# A nanobody at the helix and strand of a PDZ protein

An isoleucine on a helix is the most distinctive residue of this site: all three binding loops (CDRs) of the starting nanobody touch it. The target is a bacterial PDZ domain-containing protein, possibly just one domain of it. Every structure and effect here is a computed prediction, unconfirmed by experiment.

Target sequence: MPESLIVRQVKPGSPADIAGVMETDCLVEFCGVEVRDVAHLIELQRQHERDSEVTWVFHTSNGVFVAVGSGRKTVVAPPGSIGVTFK

Starting nanobody: DVQLVESGGGSVQAGGSLRLSCAASGRISSDYVLAWFRQAPGKEREFVVAINEKYGVRSYADSVKGRFTISVDNAKDTVYLQMNSLKPEDTAVYYCAARLVSSGRSEGSAYWGLGTQVTVSS

Modelled complex:
Amino acid sequence: MPESLIVRQVKPGSPADIAGVMETDCLVEFCGVEVRDVAHLIELQRQHERDSEVTWVFHTSNGVFVAVGSGRKTVVAPPGSIGVTFK
Amino acid sequence: DVQLVESGGGSVQAGGSLRLSCAASGRISSDYVLAWFRQAPGKEREFVVAINEKYGVRSYADSVKGRFTISVDNAKDTVYLQMNSLKPEDTAVYYCAARLVSSGRSEGSAYWGLGTQVTVSS
């Protein structure tokens, strides 16, 4: 997956913050589709803007909160901003 | 202050189901993130699932996605964890946790239960 989808900042109180998304997590999928770059993500979000909910999949590295282990975390949230910036 | 008490743990064979409950002694408002964590012997505590109904957010560790469901009964101030298709790897002490959305994500910012044991035998 491209480095351009690595989380830079997580806005406090945002859906990403609530879900436990961390800086350095990597966005992998949106609504079941592998995300290639930010432009692709924007287009996918437009396609799903009327959905009741959307699904984000992140690959997380070791060192989240008090939990350890690398793997995938699935976040289900309403459409719109999840509250992250990418590098 | 909120006190959290887990119940519903026990022993079950692989493939079985359990439903954990977490009763709160204080009002759990929609301003809380509600979560379950677990800790197996010799391992660090790990995230399982979280929910905030006000923001419509749910999150799942990949290891439990599709098998575990978190829900909230606001009338009873109770959080549930429905665990289906249980595996021996799910054996752990399960902890209920609650924190205000506005708080930081450190352990000191959250209320924690004392835990309930779940044992899944093959």

Numbering is sequential along each chain and follows no antibody scheme. Residues belong to the binder unless marked as the target's.

That isoleucine, target I18, meets binder V33, Y55, V57 and V101. Nearby, R58, Y60 and D62 form backbone hydrogen bonds with a target strand, while R99 and R105 reach target D17. Each mutant is made from the running best, initially the starting nanobody, and compared with it.

## CDR2 beside the target's helix

G56, in CDR2, only grazes target V76, A77 and P78. What is the predicted binding outcome of G56->A?

Binding is predicted to improve, and this mutant becomes the running best. A56 rests against target P78. The added methyl group may suit the nonpolar proline ring or steady the loop, though such a benefit can depend on the surrounding residues.

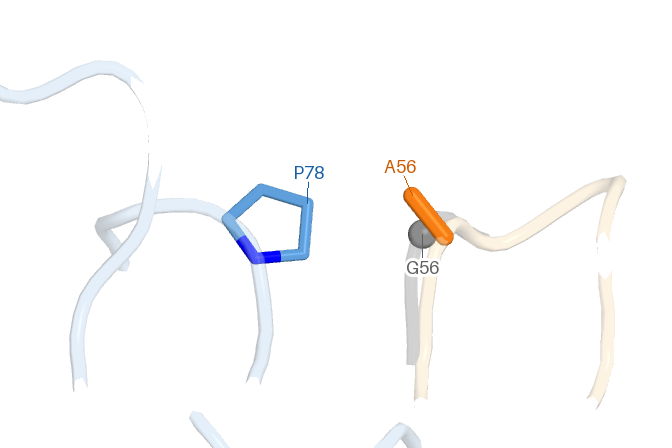
G56->A beside target P78, with the old residue in gray, the new side chain in orange and the target in blue. In every panel, a dashed line is a polar contact in that particular model; the text goes by what most predictions agree on, which may be fewer bonds.

N52 in CDR2 brushes target I18, and S109 in CDR3 has no lasting target contact. Is the mutant with N52->Q and S109->Y predicted to bind worse than the running best?

No, it is predicted to bind better, and both changes are kept. Q52 packs against target I18, while Y109 finds no steady partner. R99 gains a hydrogen bond to the target I18 backbone but loses a salt bridge to target D17. R105 gains contact with target G20, and target A19 loses its V57 contact and S59 hydrogen bond. Glutamine's longer reach may help, but neither change is tested alone.

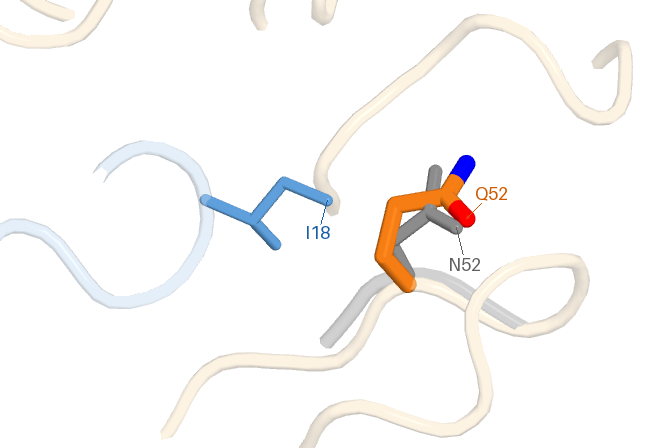
N52->Q next to target I18.

Y55 lies against target I18, while S103 in CDR3 makes no steady contact. How would you describe the expected impact of Y55->E with S103->A on binding?

Negligible, most likely, so neither is kept. E55 still touches target I18, and A103 stays free of the target. Glutamate's carbon stem may supply what contact is needed here.

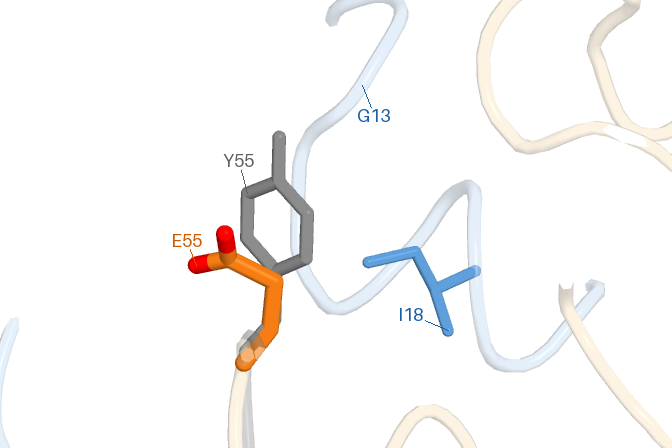
Y55->E near target G13 and I18.

Y55->F removes only the hydroxyl from the ring touching target I18. How would you characterise the outcome?

Predicted binding is unchanged, and the running best stands. F55 keeps that contact, and K65 gains a hydrogen bond to target T74. The hydroxyl appears dispensable.

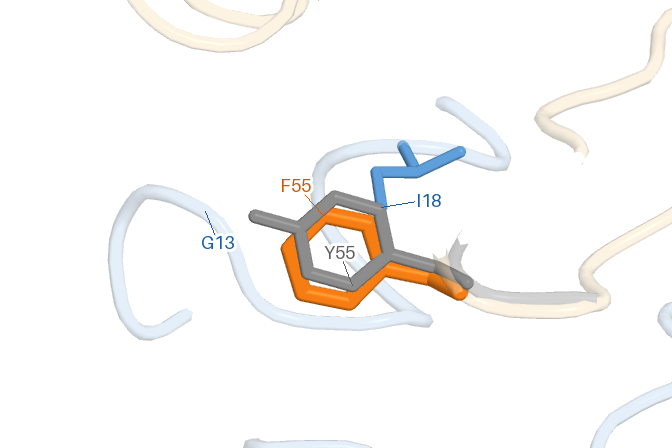
Y55->F near target G13 and I18.

A56 sits against target P78. Is the A56->M mutant expected to bind worse than the running best?

No, the prediction is equivalent, and alanine stays. M56 touches the same proline and gains no other partner, so its extra length seems to go unused.

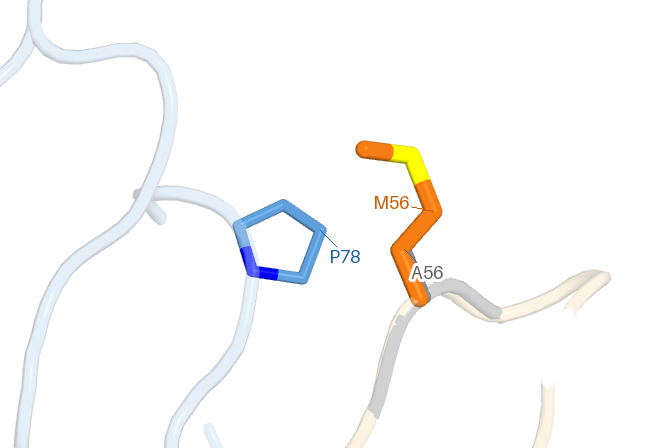
A56->M beside target P78.

## The CDR3 arginines and the CDR2 flank

S59 in CDR2 touches target A19, K73 and V75. R105 lies across target V10, D17, G20 and M22, forms salt bridges with target D17 and E23, and hydrogen-bonds to target D17 and V21. What impact on binding would you predict for S59->L with R105->Y?

Negative, most likely, and the mutant is set aside. L59 loses target A19, and Y105 retains only target G20 and M22. V57 regains target A19, but V33, F47 and R99 lose their links to target I18, K73 and D17, respectively. These scattered losses suggest that one or both new side chains shift the binder.

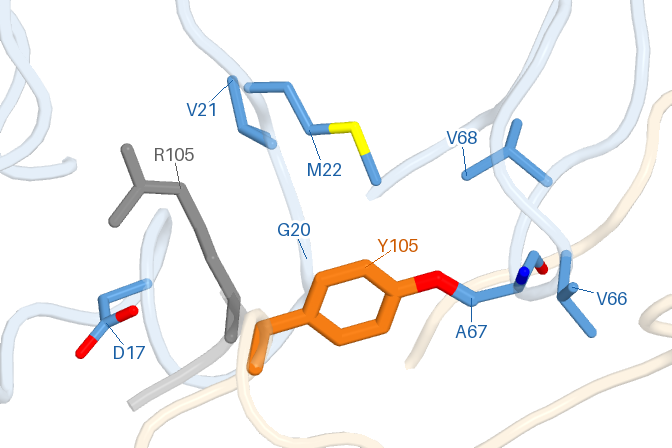
R105->Y among target residues including D17, G20, V21 and M22.

A56->G removes the methyl group that touches target P78. What is the computed binding outcome?

Binding is computed to be about the same, and A56 is retained. G56 again only skims target V76, A77 and P78, while V57 picks up target A19. Alanine's earlier advantage does not show in this background, perhaps because the V57 contact compensates.

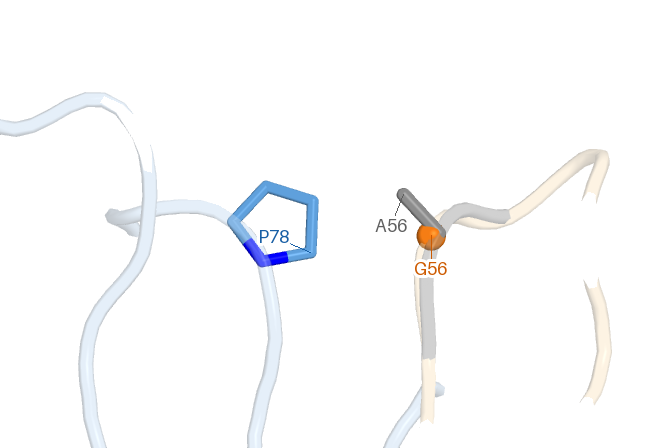
A56->G beside target P78.

R105->D reverses the charge of the arginine that bridges to target D17 and E23. Is this mutant predicted to bind worse than the running best?

No, it comes out equivalent, and R105 stays. D105 loses the salt bridges but keeps a backbone hydrogen bond to target D17 and still touches target D17 and G20. V101 gains target G13, and R99 loses its bond to target I18. The arginine's extensive contacts apparently contribute less than their appearance suggests.

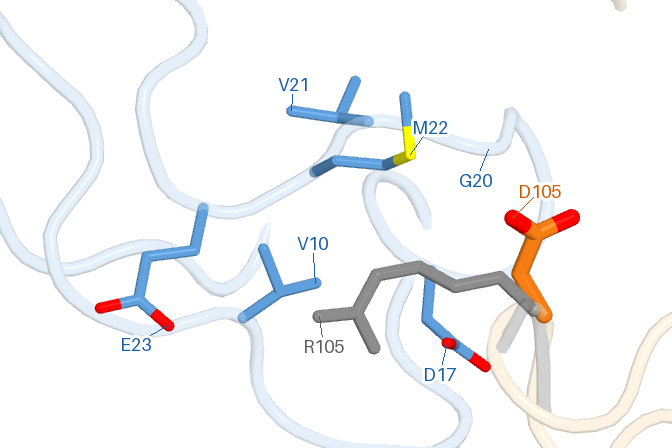
R105->D with target V10, D17 and the stretch from G20 to E23.

R99 hydrogen-bonds to the backbone of target D17 and I18, beside the patch that R105 covers. How would you describe the modelled impact of R99->F with R105->N?

Strongly negative for binding, most likely, and both are dropped. The mutant cannot be placed reliably, so its contacts are unknown. Since position 105 tolerates aspartate, suspicion falls on F99, whose ring cannot donate those hydrogen bonds.

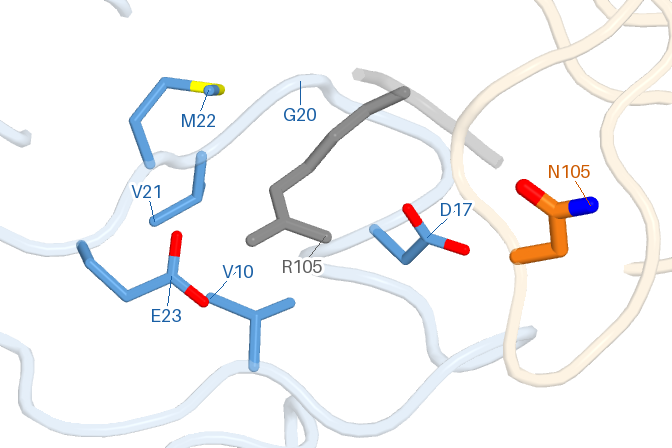
R105->N overlaid on the earlier design's pose, near target V10, D17, M22 and E23.

## The target's strand and the surrounding binder loops

R58 in CDR2 forms a salt bridge with target E53, and both packs and pairs backbones with target V76. S59 nestles among target A19, K73 and V75. How would you characterise the outcome of R58->E with S59->Y?

Predicted binding is severely impaired, and the mutant is discarded. No dependable complex emerges. Glutamate may repel target E53, and tyrosine may be too large for serine's space.

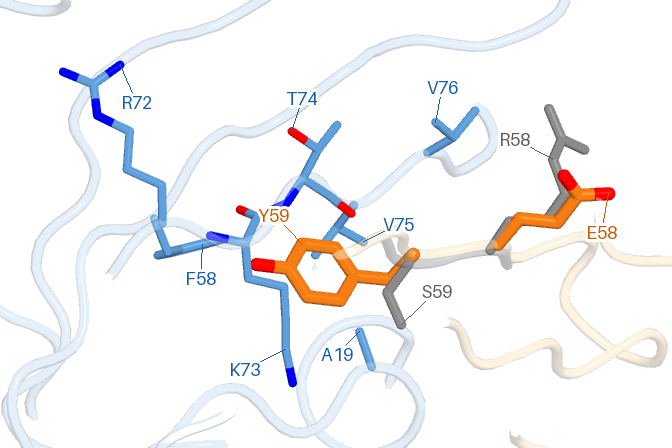
S59->Y and R58->E overlaid on the earlier design's pose, near target A19 and R72 to V76.

At the same positions, facing target E53, A19 and the strand, R58->M and S59->I introduce nonpolar side chains. Is this mutant expected to bind worse than the running best?

Yes, the prediction is far worse, and neither is kept. Its position on the target is uncertain. With no negative charge added, a lost salt bridge or crowding at 59 could be enough to explain the result.

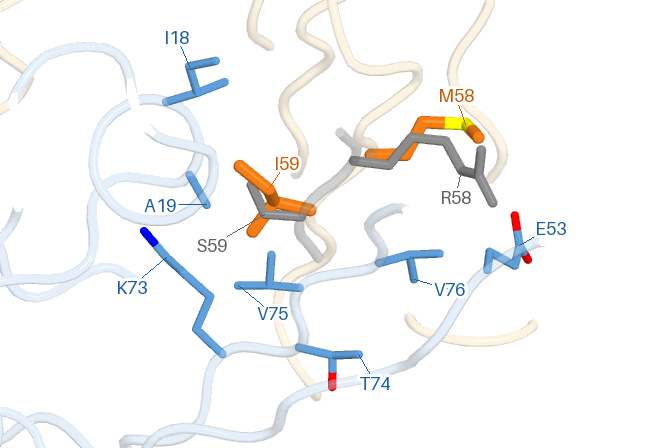
S59->I and R58->M overlaid on the earlier design's pose, near target A19, E53 and K73 to V76.

The binder's own E53, in CDR2, and G108, in CDR3, have no steady target contacts. What is the expected impact of E53->Q with G108->A on binding?

Probably negative, so the running best stands. Neither new residue engages the target, and the contacts do not explain the decline.

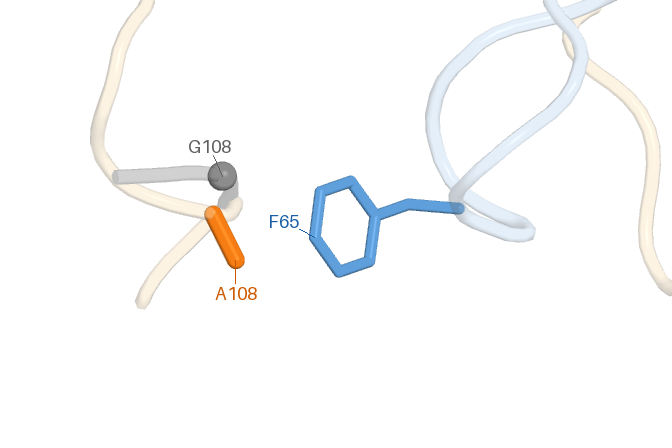
G108->A with target F65.

Y55 touches target I18, and R58 holds target E53 and V76. What binding outcome is predicted for Y55->L with R58->W?

Binding is predicted to be greatly impaired, and both changes are rejected. L55 still meets target I18. W58 keeps the packing and backbone bond with target V76, but the salt bridge is gone. Because position 55 accepts other side chains, losing that bridge or adding tryptophan's bulk is the likelier cause.

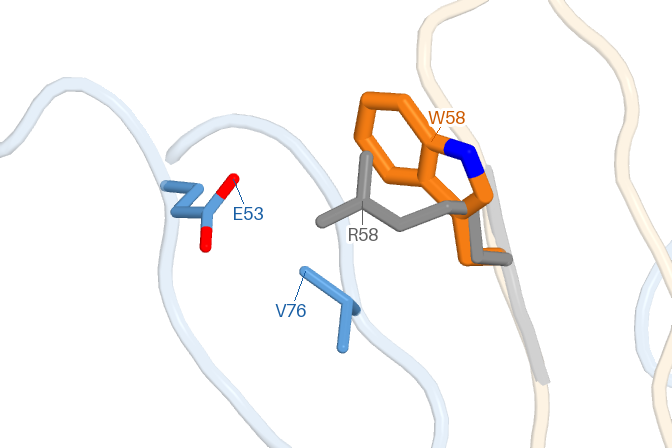
R58->W beside target E53 and V76.

Q52 and the CDR3 residue V101 both lean on target I18. Is the mutant with Q52->V and V101->L predicted to bind worse than the running best?

Yes, much worse, and it is not carried forward. There is no trustworthy pose to inspect. Shortening one side chain while lengthening the other may spoil the fit around target I18, but their effects cannot be separated.

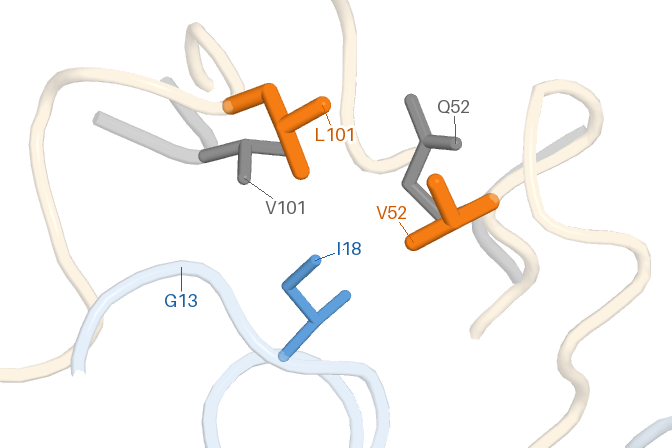
V101->L and Q52->V near target G13 and I18.

## Across the helix, loops and strand

Y55 rests on target I18, while S106 in CDR3 has no steady partner. How would you describe the predicted impact of Y55->E with S106->K on binding?

Positive, most likely, and this mutant becomes the running best. E55 keeps contact with target I18, and K106 forms a salt bridge with target E23. Since Y55->E makes little difference when paired with S103->A, the lysine reaching an acidic loop residue is the probable source of the gain.

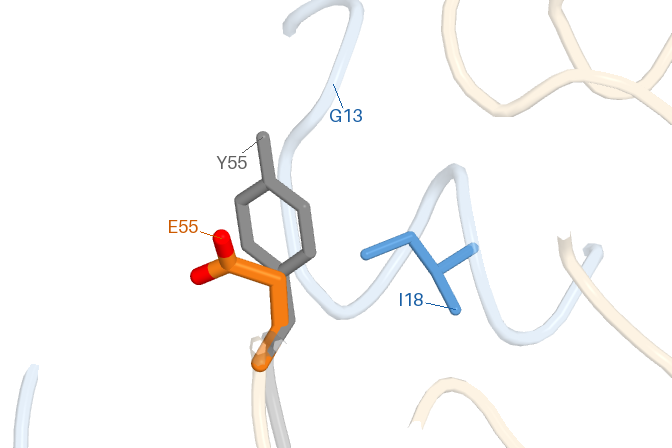
Y55->E beside target G13 and I18.

Q52 touches target I18, and R58 engages target E53 and V76. How would you characterise the outcome of Q52->I with R58->I?

Computed binding is sharply impaired, and neither change is kept. The binder has no reliable placement. Isoleucine cannot form the salt bridge at 58, and its branched shape may fit poorly at 52.

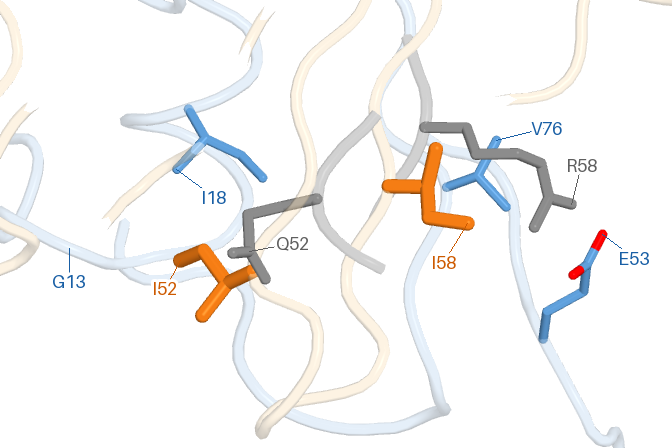
R58->I and Q52->I with target G13, I18, E53 and V76.

R58->T shortens the residue that reaches target E53, and S59->V adds branching beside target A19, K73 and V75. Is this mutant expected to bind worse than the running best?

Yes, it is predicted to be far worse and is set aside. Its contacts cannot be read with confidence. Threonine and valine generally suit strands, but that seems not to offset the lost charge or added bulk.

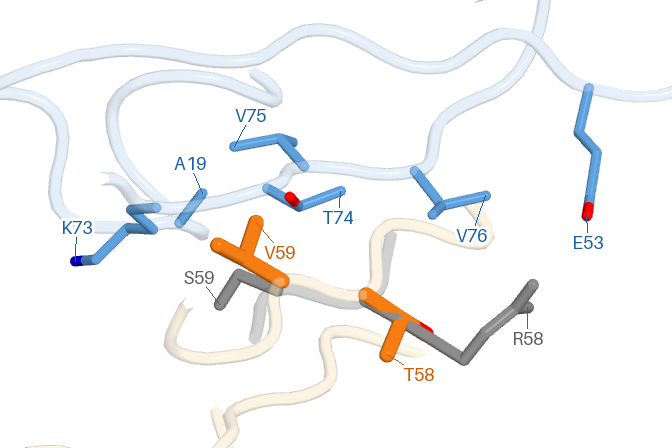
S59->V and R58->T overlaid on the earlier design's pose, near target A19, E53 and K73 to V76.

R58 bridges to target E53, and R99 bonds to the backbone of target D17 and I18. What is the modelled impact of R58->S with R99->H on binding?

Very negative, most likely, and the running best is retained. No convincing pose is found. Both replacements probably lack the reach and charge of arginine, though either could account for the loss.

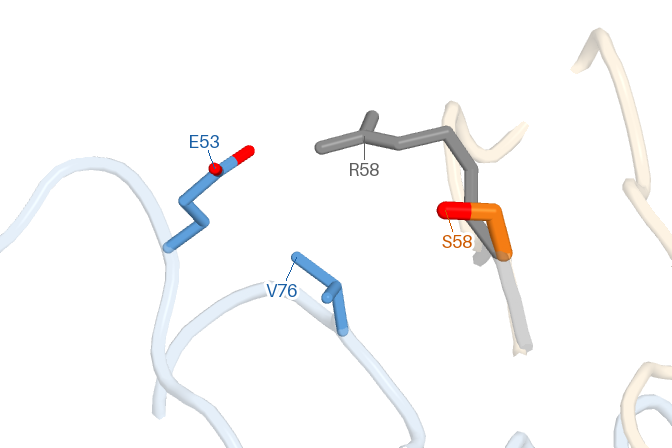
R58->S beside target E53 and V76.

## The whole interface

The best design overall carries N52->Q, Y55->E, G56->A, S106->K and S109->Y. It is predicted to bind far better than the start, with a confidently modelled interface.

Final sequence: DVQLVESGGGSVQAGGSLRLSCAASGRISSDYVLAWFRQAPGKEREFVVAIQEKEAVRSYADSVKGRFTISVDNAKDTVYLQMNSLKPEDTAVYYCAARLVSSGRKEGYAYWGLGTQVTVSS

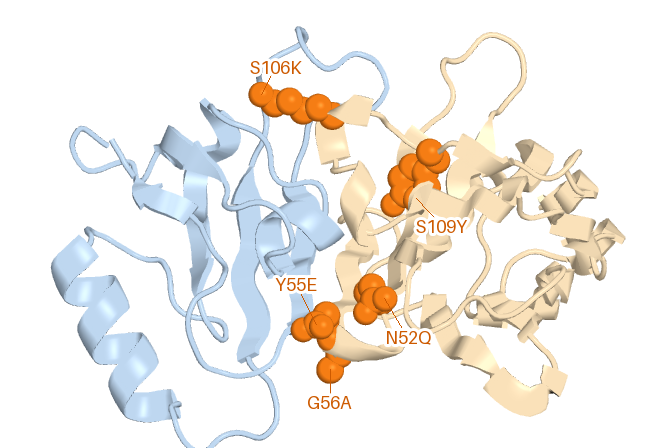
The final complex, with the target in pale blue, the binder in pale orange and the side chains that differ from the start as orange spheres.

Along the target's strand, the predictions favor backbone pairing through R58, Y60 and D62, with arginine at 58 facing target E53 and a small serine at 59. At the helix, they favor R99 donating hydrogen bonds to the target backbone, and V33, Q52 and V57 gathered around target I18. A lysine at 106, within reach of target E23, appears helpful.

There is more freedom at 55, which accepts tyrosine, phenylalanine or glutamate, and at 56, where alanine helps at first but glycine and methionine later match it. Position 105 tolerates aspartate despite its many contacts as arginine.

The predictions argue against replacing R58 or R99, enlarging S59, or putting valine or isoleucine at 52. Each of these warnings comes from paired changes, and the best supported concerns R58: every mutant lacking it is predicted to bind far worse.